Substitutions in a nanobody designed against a cyanobacterial HMA domain-containing protein

The starting design, a nanobody (VHH) of 118 residues, had no reliably modelled position on its target, an HMA domain-containing protein from Cyanobacteriota. All structures and binding effects described here were computed, not measured.

Target sequence: MTLQLTVPKLACSACANTITKAIQSIESTAKVQADPKTKLVSIETQAPETKIKEVIAAIGYPSV

Starting binder sequence: EVQLVESGGGLVQPGRSLTLSCAASGFISSGDSMGWYRQAPGKQRELVAAIPDGTTYYADSVKGRFTISRDNAKNSIYLQMNSLRPEDTALYYCAAHVFSDDSVSRYWGQGTQVTVSS

Residues were numbered sequentially along each chain, not by an antibody scheme. All substitutions were in the binder, and each mutant was compared with its parent, the best design up to that point.

Following Ala50Tyr + Arg106Gln, predicted affinity for the target decreased relative to the parent. The pair put a large ring into CDR2 and removed a positive charge from CDR3. Neither design could be placed with confidence, so no contacts explained the loss, and the starting design was kept.

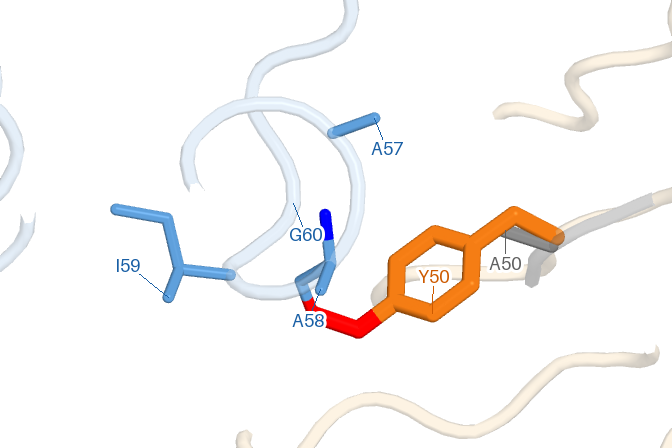
Ala50Tyr near target Ala57, Ala58, Ile59 and Gly60, with the parent overlaid on the mutant's pose (old side chain gray, new orange, target blue). Throughout, dashed lines are the polar contacts of just the one model drawn; the text goes by what most predictions agree on, which may be fewer bonds.

Under His97Ile + Ser103Ala, both in CDR3, the interface was predicted to become stronger. A defined pose emerged, with Ile97 resting against target Ala58 and Ile59 and Ala103 making no consistent contact. An aliphatic side chain plausibly suited this nonpolar patch better than a polar imidazole, although the two substitutions were not separated. Both were carried forward.

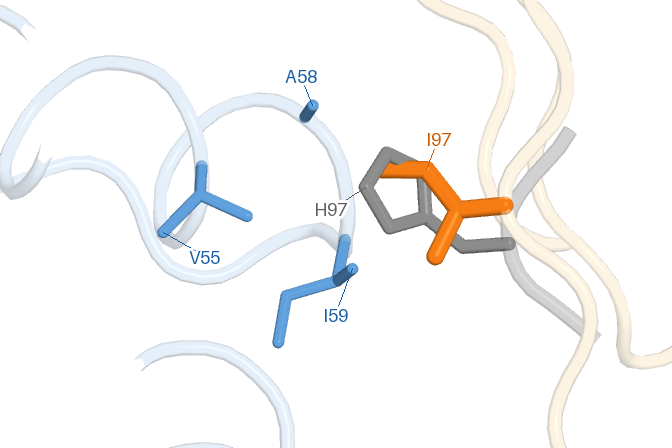
His97Ile with target Val55, Ala58 and Ile59.

As a result of Arg106Gly, much predicted affinity was lost. This CDR3 arginine had only grazed target Ser25, Ile26 and Val55, yet without it the binder had no dependable pose. Such light contacts hardly accounted for the effect; glycine may also have loosened the loop.

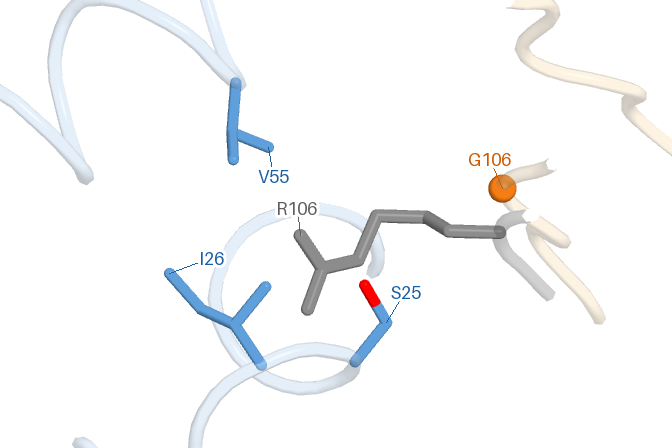
Arg106Gly with target Ser25, Ile26 and Val55.

The affinity of the Ile97Tyr + Val104Pro mutant was estimated to be far below the parent's. Ile97 had lain against target Ala58 and Ile59, and Val104 against target Lys21 and Ser25, whereas the mutant could not be reliably positioned. The bulk of tyrosine, the backbone constraint of proline, or both may have distorted CDR3.

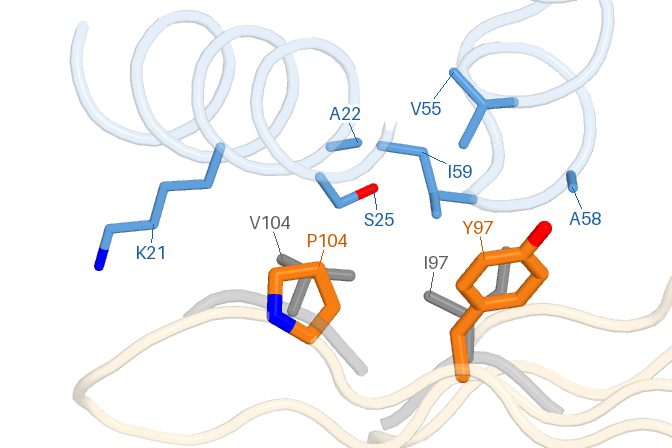
Ile97Tyr + Val104Pro overlaid on the parent's pose, with target Lys21, Ala22, Ser25, Val55, Ala58 and Ile59.

Carrying Pro52Arg + Thr56Ile in CDR2, the binder was expected to attach much more firmly. Pro52 had rested on target Ile59 and Gly60. Arg52 kept the Ile59 contact and added a hydrogen bond to its backbone, which proline could not donate, and Ser33 of CDR1 also came to lie against Ile59. Position 56 had no consistent contact before or after, making arginine the likelier, though unproven, contributor. This mutant became the parent.

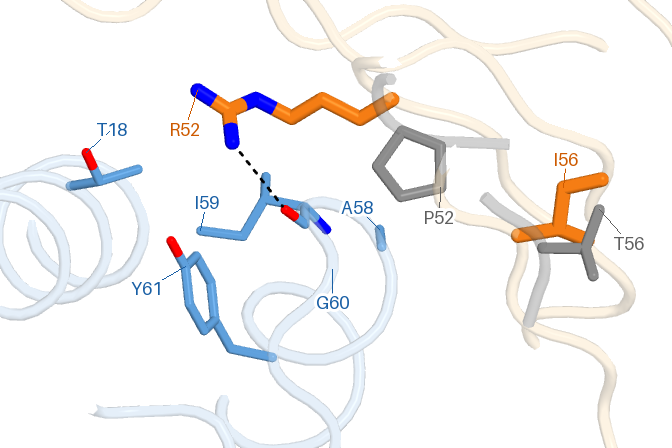
Pro52Arg + Thr56Ile with target Thr18, Ala58, Ile59, Gly60 and Tyr61.

The binder with Ser100Thr roughly matched the parent in predicted affinity. Either residue at this CDR3 position only brushed target Lys21, so the extra methyl group apparently found little to bury against. The parent was retained.

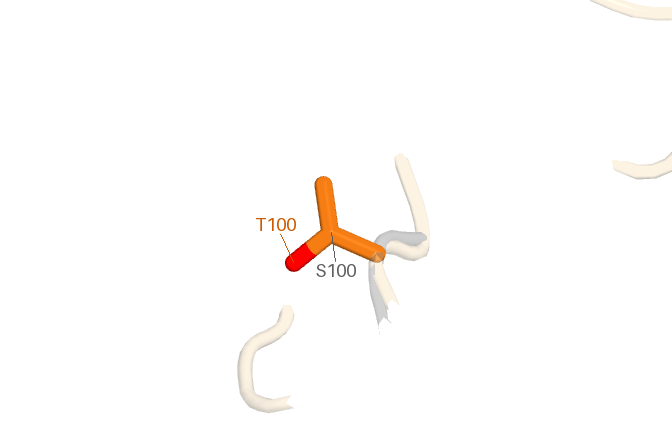
Ser100Thr, with no target residue near enough to be drawn.

Following Ser33Ala + Ile97Tyr, computed affinity decreased. Ala33 still met target Ile59 but, lacking a hydroxyl, lost serine's hydrogen bond to the backbone of target Ala58. Tyr97 reached target Val55, Ala58 and Ile59, where isoleucine in this parent met only Ile59, and binder Val104 and Arg106 gained contacts with target Ala22 and Ile26, respectively. The broader packing may have failed to offset the lost bond, or the ring itself may have fitted poorly.

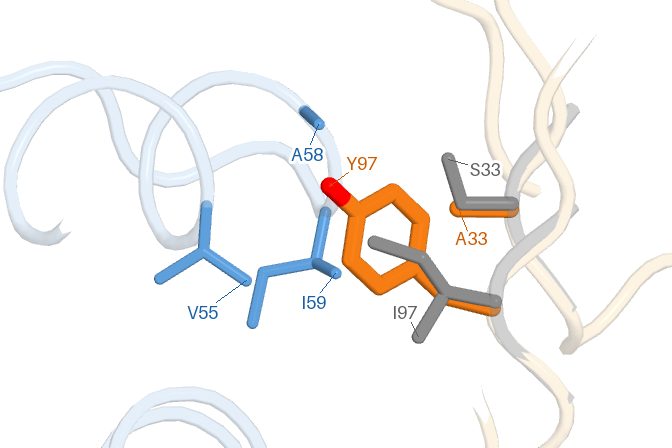
Ser33Ala + Ile97Tyr with target Val55, Ala58 and Ile59.

Under Phe99Leu + Val104Ile, the modelled interface became neither appreciably stronger nor weaker. In CDR3, Leu99 only skimmed target Thr18 and Ile59, against which phenylalanine had packed. Ile104 kept target Lys21 and exchanged Ser25 for Ala22, while binder Arg106 gained a hydrogen bond to Ser25. Small losses and gains may have cancelled, and the pair was not adopted.

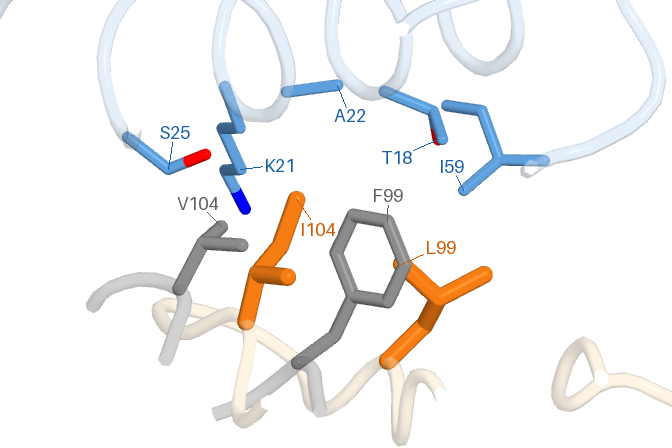
Phe99Leu + Val104Ile with target Thr18, Lys21, Ala22, Ser25 and Ile59.

As a result of Ser33Ile + Phe99Val, a great deal of predicted affinity was lost, along with any well-defined pose. Isoleucine could not supply serine's hydrogen bond to target Ala58, and valine was probably too short to span target Thr18 and Ile59 as phenylalanine had.

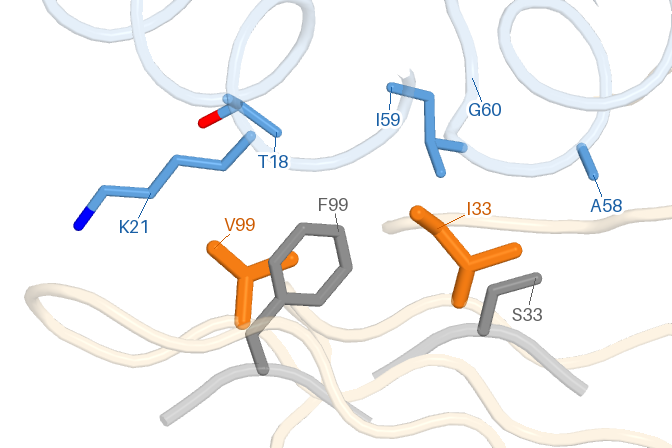
Ser33Ile + Phe99Val with target Thr18, Lys21, Ala58, Ile59 and Gly60.

The affinity of the Arg52Gln + Arg106Lys mutant was estimated to be much lower than the parent's, and its placement was uncertain. The shorter, neutral glutamine may have missed the backbone of target Ile59. Lysine preserved the charge that had lain near target Ser25, Ile26 and Val55, but not the flat guanidinium group. Either change could have been responsible.

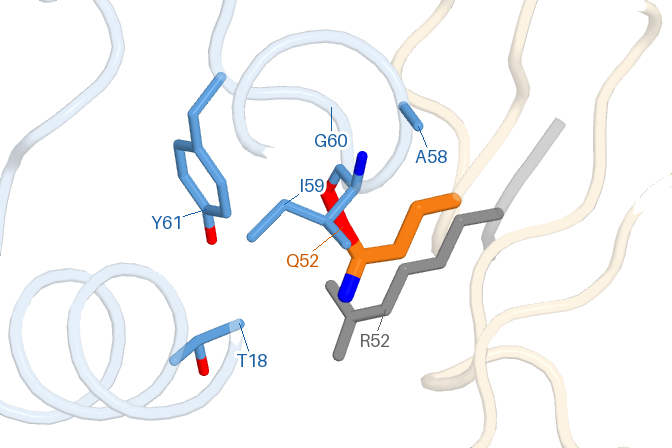
Arg52Gln with target Thr18, Ala58, Ile59, Gly60 and Tyr61.

Carrying Ser100Tyr, the binder was predicted to attach more firmly. Like serine, tyrosine made only glancing contact with target Lys21, so the contacts did not explain the gain. The substitution was carried forward.

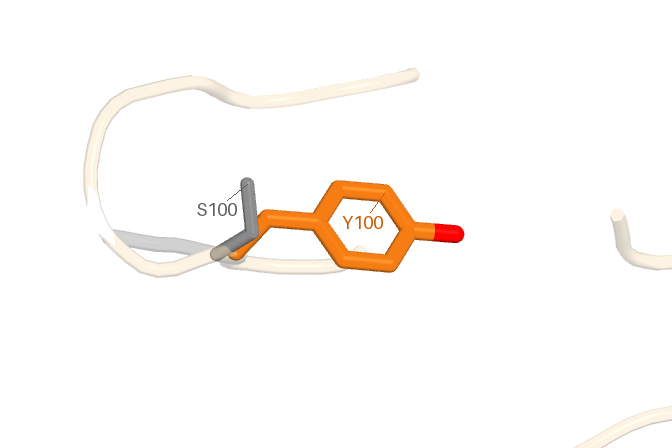
Ser100Tyr, with no target residue near enough to be drawn.

The binder with Ile97Val + Val104His fell far short of the parent in predicted binding and had no settled pose. Valine shortened the side chain that had met target Ile59, and histidine put a polar ring where Val104 had fitted against target Lys21 and Ser25. Both CDR3 contacts may have suffered.

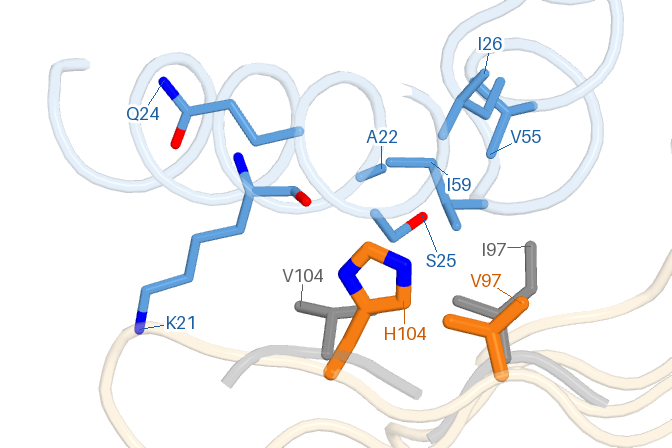
Ile97Val + Val104His overlaid on the parent's pose, with target Lys21, Ala22, Gln24, Ser25, Ile26, Val55 and Ile59.

Following Thr55Tyr + Val104Gln, predicted affinity decreased sharply, and the binder sat differently. In CDR2, Thr55 had grazed target Lys9 and Gly60, whereas Tyr55 lay against target Ala57, Ala58 and Pro62. Position 104 left target Lys21 and Ser25, its glutamine contacting target Ala14 and hydrogen bonding to Thr18 and Tyr61. These new interactions apparently did not make up for the arrangement they replaced.

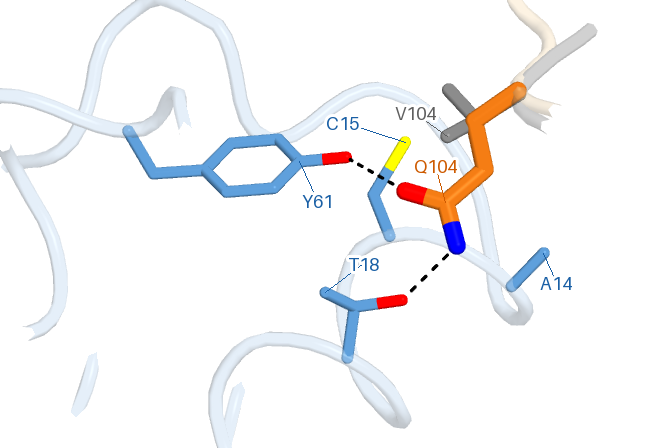
Val104Gln with target Ala14, Cys15, Thr18 and Tyr61, the parent overlaid on the mutant's pose.

Under Ile97Ala + Arg106Val, the interface was predicted to become far weaker, and no reliable pose remained. Ile97 had packed against target Ile59, and Arg106 in this parent against target Ser25. The shorter replacements probably lacked the reach for those contacts.

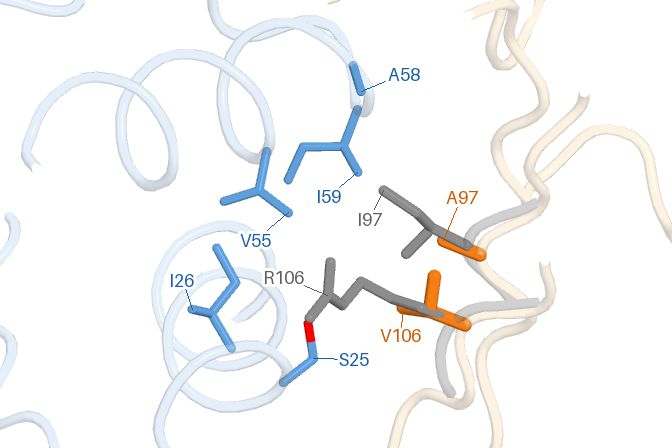
Ile97Ala + Arg106Val overlaid on the parent's pose, with target Ser25, Ile26, Val55, Ala58 and Ile59.

As a result of Thr55Val + Tyr57His, both in CDR2, little computed affinity was gained or lost. Valine brushed target Lys9 and Gly60 as the similarly shaped threonine had. His57 retained tyrosine's contact with target Ala57 but not with Pro62, suggesting that a smaller ring could suffice. The parent was unchanged.

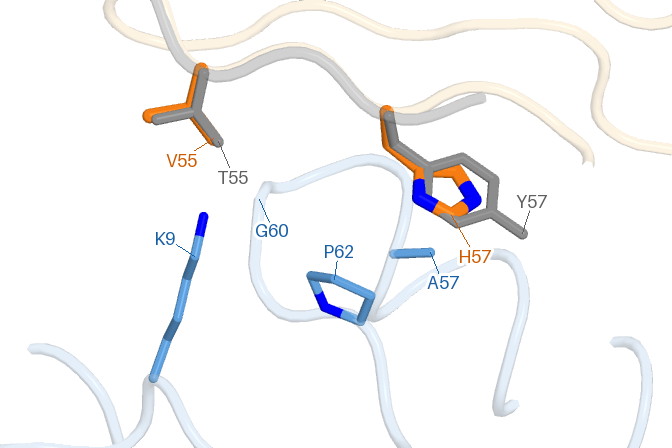
Thr55Val + Tyr57His with target Lys9, Ala57, Gly60 and Pro62.

The affinity of the Ala50Ile + Tyr57Ile mutant was estimated to be far lower than the parent's, and its position was unresolved. Binder Ala50 had sat against target Ala58, perhaps leaving no room for isoleucine. At position 57, a branched chain may have been a poor replacement for the ring lying on target Ala57 and Pro62.

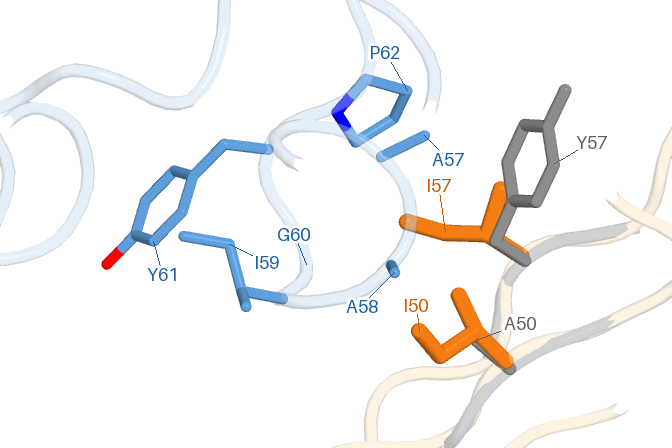
Ala50Ile + Tyr57Ile overlaid on the parent's pose, with target Ala57 through Pro62.

Carrying Tyr57Asp + Ile97Met, the binder was expected to attach much less firmly. Asp57 scarcely reached target Ala57 and Pro62, placing a charge beside the nonpolar surface that tyrosine had covered. Met97 added target Ala22 and Val55 to the Ile59 contact, and binder Tyr37 newly met target Glu54. The lost ring, the new charge or methionine's flexibility may have outweighed these additions.

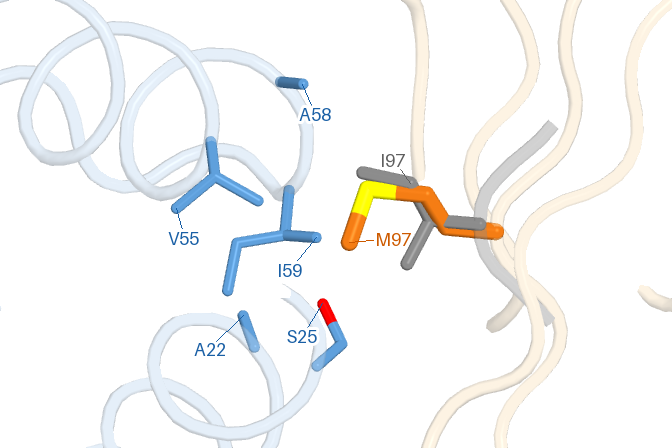
Ile97Met with target Ala22, Ser25, Val55, Ala58 and Ile59.

The best design overall carried Pro52Arg + Thr56Ile + His97Ile + Ser100Tyr + Ser103Ala. It was predicted to bind far better than the starting design, although its interface was modelled with only moderate confidence.

Final binder sequence: EVQLVESGGGLVQPGRSLTLSCAASGFISSGDSMGWYRQAPGKQRELVAAIRDGTIYYADSVKGRFTISRDNAKNSIYLQMNSLRPEDTALYYCAAIVFYDDAVSRYWGQGTQVTVSS

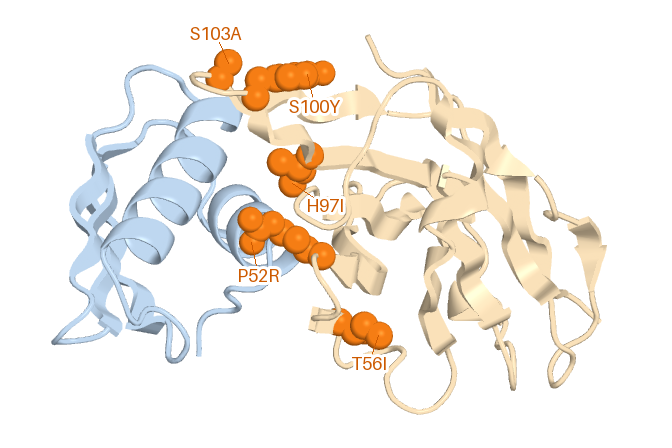
The final complex, with the target pale blue, the binder pale orange and side chains that differ from the start as orange spheres.

The predictions favored a binder that covered the nonpolar helix end at target Ala57 to Ile59 and hydrogen bonded to its backbone. Binder Ser33 and Arg52 supplied those bonds, to Ala58 and Ile59 respectively. The packing came from a small residue at binder position 50, a ring at 57 (tyrosine or histidine), isoleucine at 97 and a sizeable hydrophobic residue at 99 (phenylalanine or leucine). Framework Leu47 lay against target Glu54, Ala57 and Ala58 and bonded through its backbone to Glu54. Along the target helix bearing Lys21 and Ser25, the favored binder residues were valine or isoleucine at 104 and arginine at 106, with the backbone of binder Asp101 hydrogen bonded to Lys21. Tyrosine was preferred at 100 despite minimal contact.

The predictions disfavored replacing Ser33, Arg52, Ile97 or Arg106, enlarging Ala50, and placing isoleucine or aspartate at 57, valine at 99, or proline or a polar residue at 104. Of these, only the loss of Arg106 was tested alone, so the rest were inferred from pairs. Extra contacts were not in themselves a sign of stronger predicted binding.